Biochemist: The starting design is an 83-residue minibinder against aminoacyl-tRNA hydrolase.

Target: MEMKLYCLTNMYCQGVQAGIQAFHAGVKLIKEYEGTAFSTIIDEWYYEHETIVVLNAGGHDKLNSYYNNLSKQGKVPFAKFNEAGLNDAITCVAVLCTSEMIEDMAVMRMNLPAGDQLMQVKYGALFDTLKAISTMRTI

Starting binder: SSVSPNDSPHDKKIMAERDKEKAELRAKVAELHKKGEREKMIDAVFDFLRKAVRKYERLEGESDKQRLKRHADELFKELLKLL

How does it sit on the target?

Structural biologist: Its second and third helices lie against a mostly helical patch, from target Glu100 to Lys122. On binder helix 2, Phe46 covers target Leu118, Met119 and Lys122, while Leu49, Val53 and Tyr56 line up along Ala106, Val107 and Met110. Binder Arg50 faces the acidic Glu100, Glu103 and Asp104. On helix 3, Lys69 and Asp73 hydrogen-bond to the target backbone, and Phe76 and Leu80 rest against target Ala114 and Leu118. These structures and outcomes are all computed, so experiments might show something different.

Biochemist: What happens with Phe46 to Glu plus Arg50 to Thr?

Structural biologist: That mutant is predicted to bind far more weakly, and it has no reliable placement on the target. Glutamate would put a charge against the target's nonpolar Leu118 and Met119, and threonine cannot form arginine's salt bridges to Glu100 and Asp104. Either could be responsible. The parent sequence, meaning the best design so far, stays unchanged.

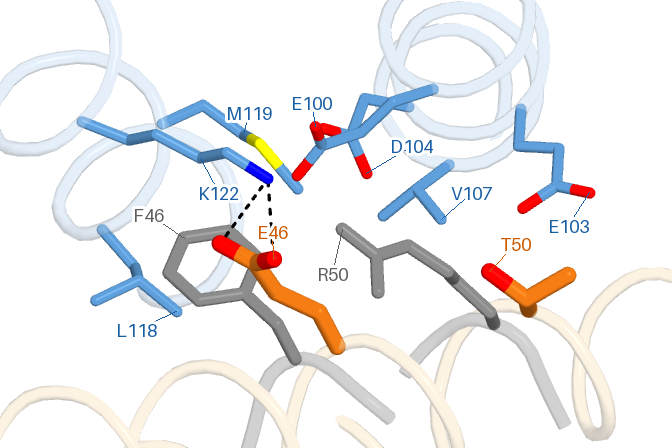
Phe46 to Glu and Arg50 to Thr, with old side chains in gray, new ones in orange, and target residues including Glu100, Asp104 and Leu118 in blue. Each close-up shows one of several predicted models, with close polar atoms joined by dashes; the text follows the consensus of the predictions, so the two can differ.

Biochemist: And Lys77 to Ile, on helix 3?

Structural biologist: It is predicted to impair binding, so lysine stays. Lysine only grazes target Ala114, whereas isoleucine packs against it. The contacts don't explain the loss.

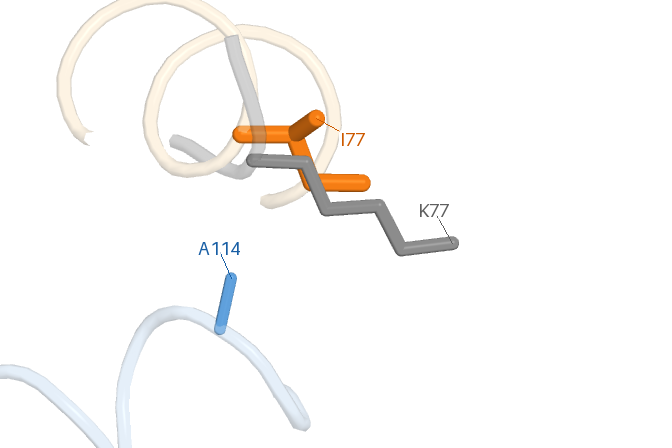
Lys77 to Ile beside target Ala114.

Biochemist: What about Tyr56 to Phe with Asp73 to Met?

Structural biologist: Together they are predicted to impair binding severely, leaving the bound arrangement uncertain. Phenylalanine keeps the ring that lies on target Met110, but methionine cannot reproduce aspartate's hydrogen bonds to the backbone of Ala114 and Gly115. I suspect position 73, though this mutant doesn't separate the two.

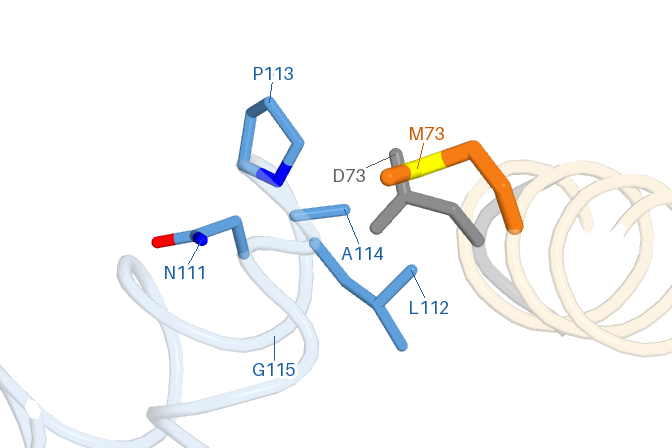
Asp73 to Met beside target Asn111 through Gly115.

Biochemist: How does Lys69 to Arg fare?

Structural biologist: Predicted binding is about the same, and the parent sequence keeps lysine. Both long, positive side chains hydrogen-bond to the backbone of target Met110 and lie against Met110 and Leu112, so they seem to do the same job.

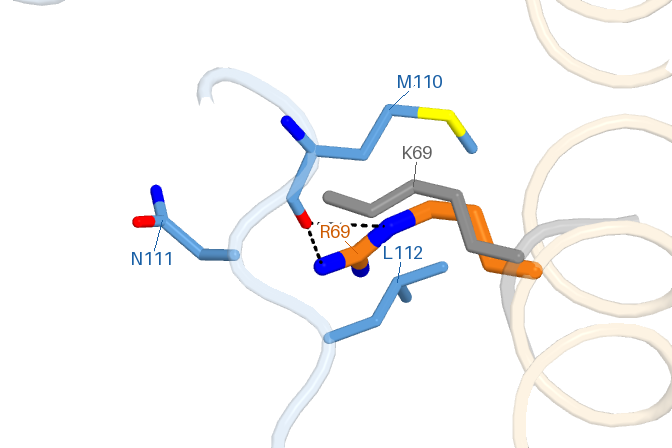
Lys69 to Arg with target Met110, Asn111 and Leu112.

Biochemist: What does Phe76 to Ile do?

Structural biologist: The mutant is predicted to bind much more tightly and becomes the parent sequence. Phenylalanine touches target Leu112, Ala114 and Leu118. Isoleucine keeps only Ala114, but binder Val45 on helix 2 now reaches Leu118. Perhaps the smaller hydrophobic side chain lets the neighbouring helix settle against the target.

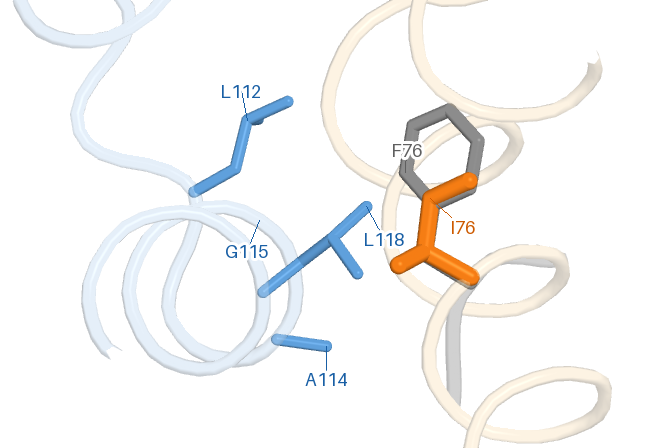
Phe76 to Ile among target Leu112, Ala114, Gly115 and Leu118.

Biochemist: And Val45 to Met?

Structural biologist: This is predicted to improve binding greatly, and it is carried forward. Both residues touch target Leu118, but methionine is longer and more flexible, which may let it fit around the leucine better. Binder Ile76 now meets Leu118 too, and Lys77 rests on target Ala114.

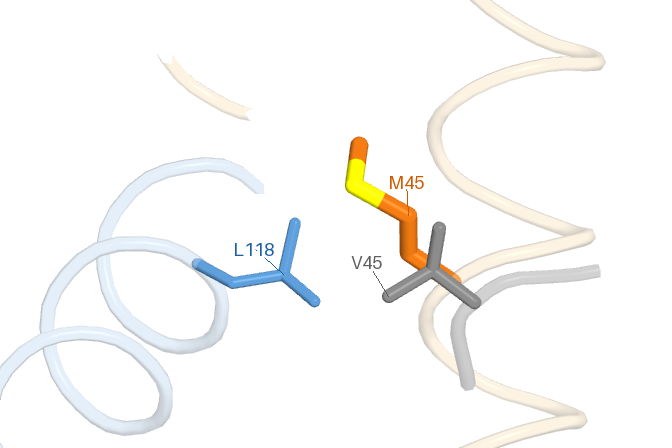
Val45 to Met beside target Leu118.

Biochemist: What comes of Lys69 to Met with Asp73 to Ile?

Structural biologist: That pair is predicted to bind far more weakly, with no dependable bound structure. The original side chains hydrogen-bond to the target backbone, Lys69 at Met110 and Asp73 at Ala114 and Gly115. Nonpolar replacements cannot supply those bonds, which probably help hold helix 3 in position. Neither mutation is kept.

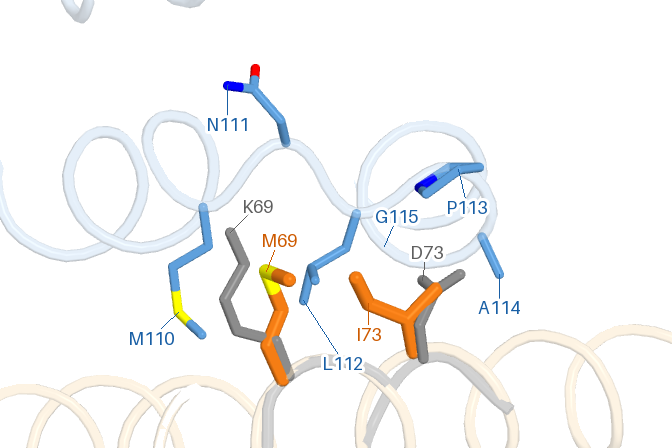
Lys69 to Met and Asp73 to Ile, laid onto the earlier design's pose, beside target Met110 through Gly115.

Biochemist: How about Phe46 to Val with Arg50 to Asn?

Structural biologist: They are predicted to improve binding, and both enter the parent sequence. Valine keeps target Leu118 and Met119 while giving up the ring's contacts with Asp104 and Lys122. Asparagine still lies against target Glu103, trades the salt bridges for a hydrogen bond to Asp104, and removes a positive charge near Lys122. Binder Ile42 also gains Lys122, while Lys77 eases off target Ala114. This mutant alone cannot tell us which mutation helps.

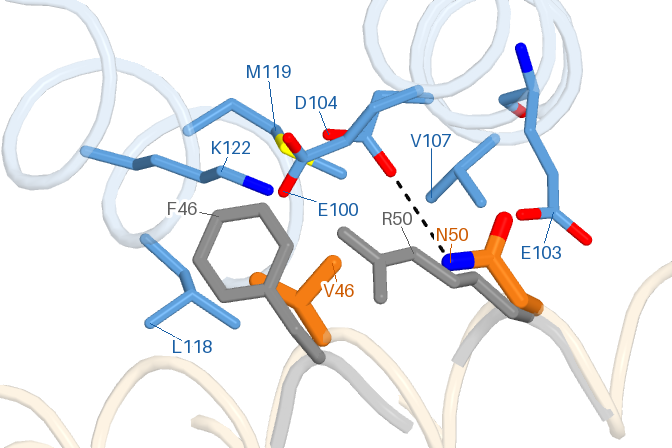
Phe46 to Val and Arg50 to Asn, with target residues including Glu103, Asp104, Leu118, Met119 and Lys122.

Biochemist: And Met45 to Leu with Leu83 to Phe?

Structural biologist: The mutant is predicted to bind more weakly and is set aside. Leu45 still meets target Leu118, and Phe83 at the binder's end just brushes Val121, where leucine had no stable contact. Along helix 2, Asn50 loses target Glu103, Val53 loses Ala106, and Tyr56 loses Met110. That suggests a shift of the helix, which either mutation might cause.

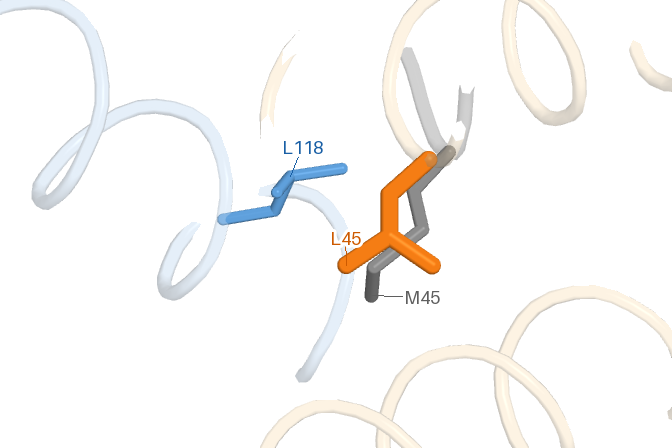
Met45 to Leu beside target Leu118.

Biochemist: What about Ser1 to Asn?

Structural biologist: It leaves predicted binding essentially unchanged, so serine stays. Neither residue makes lasting contact with the target from this terminal loop.

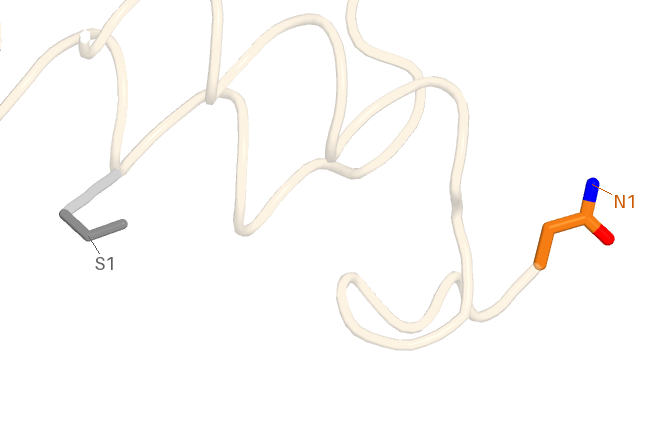
Ser1 to Asn, with the old binder laid onto the new pose and no target residue close enough to draw.

Biochemist: What happens with Val46 to Phe?

Structural biologist: Restoring the ring is predicted to impair binding sharply, so valine stays. Phenylalanine adds target Asp104 and Lys122 to its contacts with Leu118 and Met119. However, binder Ile42 loses target Val121 and Lys122, and Asn50 loses Glu103. The bulk seems to keep its neighbours off the target, which suggests valine contributed to the earlier paired gain.

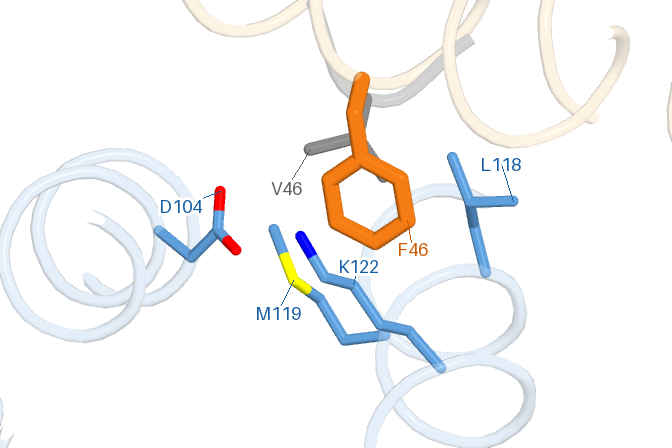
Val46 to Phe among target Asp104, Leu118, Met119 and Lys122.

Biochemist: And Met45 to Phe?

Structural biologist: Binding is predicted to hold steady, and methionine is retained. Either side chain rests on target Leu118. Unlike position 46, this position apparently has room for a large hydrophobic group.

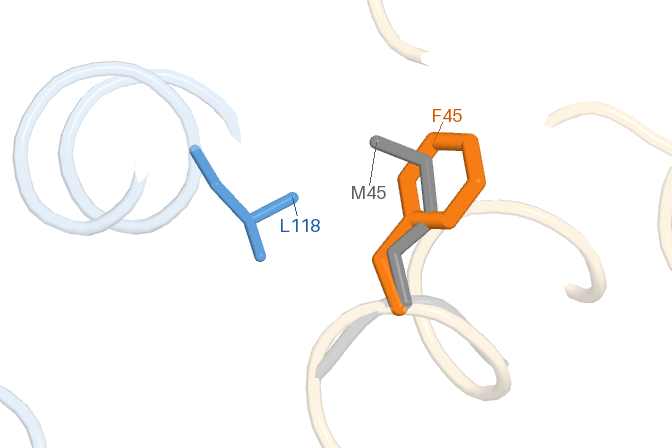
Met45 to Phe next to target Leu118.

Biochemist: How does Val53 to Thr fare?

Structural biologist: No clear change in binding is predicted, so valine remains. It touches target Ala106 and Val107, while threonine touches Ala106 and Met110. Their similar branched shapes may explain why the hydroxyl is tolerated.

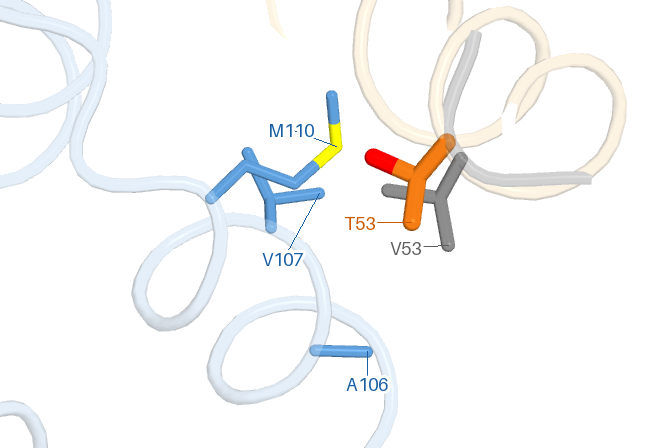
Val53 to Thr with target Ala106, Val107 and Met110.

Biochemist: What does Leu80 to Glu do?

Structural biologist: The mutant is predicted to bind about as tightly as the parent sequence, which stands. Glutamate still lies against target Ala114 and Leu118 and adds a hydrogen bond to the Leu118 backbone. Binder Ile42 gains Leu118 and Lys77 gains Ala114. The cost of drawing a charge out of water may offset those additions.

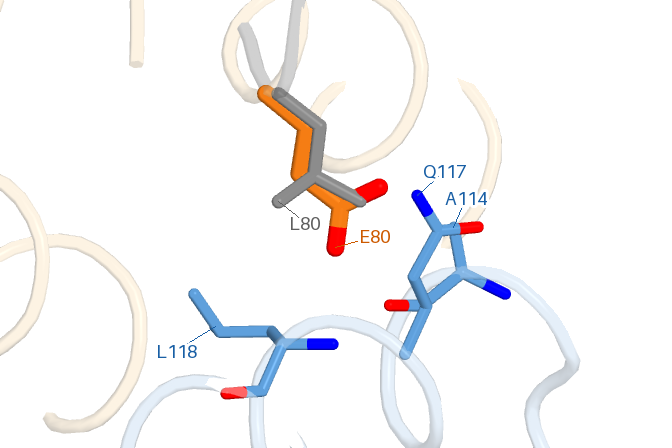
Leu80 to Glu beside target Ala114, Gln117 and Leu118.

Biochemist: And Leu80 to Tyr?

Structural biologist: Predicted binding is again level, and leucine stays. Tyrosine leaves target Ala114 and spreads over Gln117, Leu118 and Val121. Binder Ile42 exchanges target Lys122 for Leu118, and Lys77 picks up Ala114. This part of helix 3 seems to accept quite different chemistries.

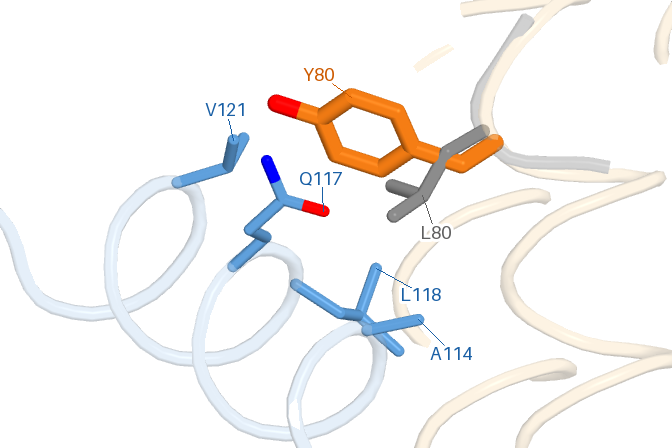
Leu80 to Tyr with target Ala114, Gln117, Leu118 and Val121.

Biochemist: What about Asn50 to Arg with Gly61 to Ser?

Structural biologist: They make little difference to predicted binding, and neither is kept. Arginine replaces the hydrogen bond to target Asp104 with salt bridges to Glu100 and Asp104, but brings its charge near Lys122, so attraction and repulsion may cancel. Binder position 61 sits in a loop and has no persistent target contact either way.

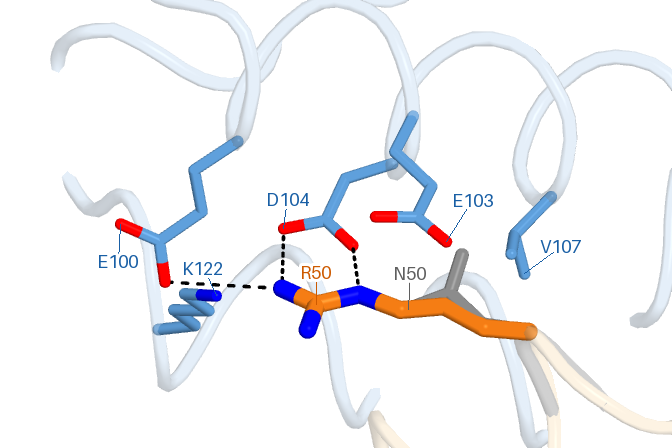
Asn50 to Arg among target Glu100, Glu103, Asp104, Val107 and Lys122.

Biochemist: And Asn50 to Leu with Asp73 to Gly?

Structural biologist: This mutant is predicted to bind much more weakly and cannot be placed with confidence. Leucine would face acidic target residues without asparagine's hydrogen bond to Asp104. Glycine removes the side chain that bonds to the backbone of target Ala114 and Gly115, and it may loosen helix 3. Both could contribute.

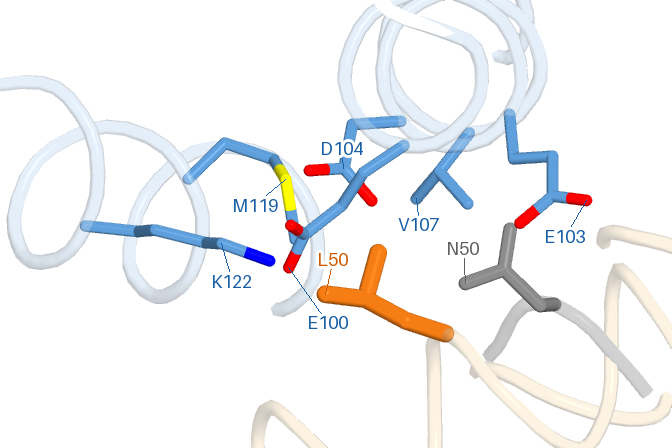
Asn50 to Leu with target residues including Glu100, Glu103, Asp104 and Lys122.

Biochemist: How about Asn50 to Arg with Lys77 to Ala?

Structural biologist: Binding is predicted to stay much the same, so the parent sequence is kept. Arginine again pairs with target Glu100 and Asp104 while sitting near Lys122, and alanine, like lysine, only skims Ala114. Both arginine mutants suggest that the earlier paired gain owes more to Val46 than to Asn50.

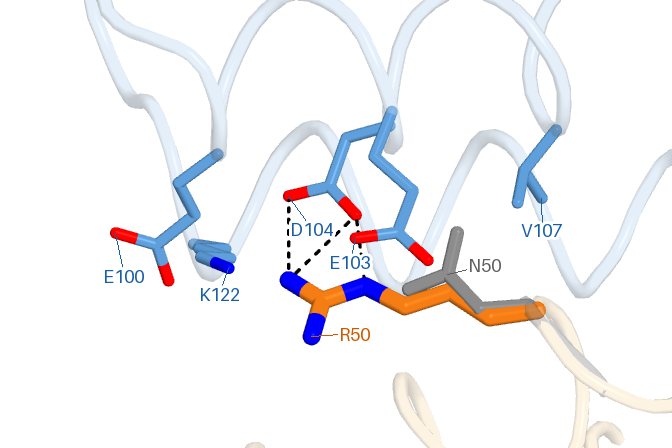
Asn50 to Arg facing target Glu100, Glu103, Asp104, Val107 and Lys122.

Biochemist: Which design ranks best overall?

Structural biologist: The one carrying Val45 to Met, Phe46 to Val, Arg50 to Asn and Phe76 to Ile. It is predicted to bind far more tightly than the start, with a confidently modelled interface.

Final binder: SSVSPNDSPHDKKIMAERDKEKAELRAKVAELHKKGEREKMIDAMVDFLNKAVRKYERLEGESDKQRLKRHADELIKELLKLL

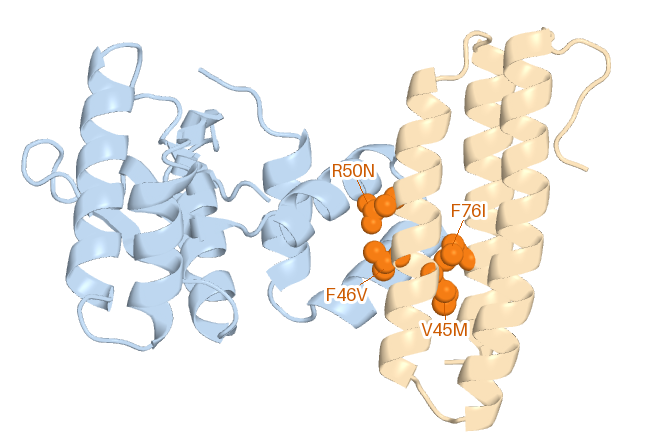
The whole final complex, with the target in pale blue, the binder in pale orange and side chains that differ from the start as orange spheres.

Biochemist: So what does this target want from a binder?

Structural biologist: The predictions favor hydrophobic side chains of suitable size around target Leu118: a large methionine or phenylalanine at binder position 45, a compact valine at 46 and isoleucine at 76. Binder Ile42 extends that surface to target Val121 and Lys122, while Leu49, Val53 and Tyr56 cover Ala106, Val107 and Met110.

They also favor polar groups for the target's exposed backbone, with lysine or arginine at binder position 69 and aspartate at 73. Facing the acidic patch, asparagine or arginine suits position 50, and binder Arg54 forms a salt bridge with target Glu103. Positions 53 and 80 tolerate the substitutions tried.

Avoid phenylalanine at 46 or 76 and isoleucine at 77, since each touches more of the target yet is predicted to impair binding. Be wary of replacing Asp73, too. Every mutant lacking it is predicted to bind far more weakly, although each also carries another mutation.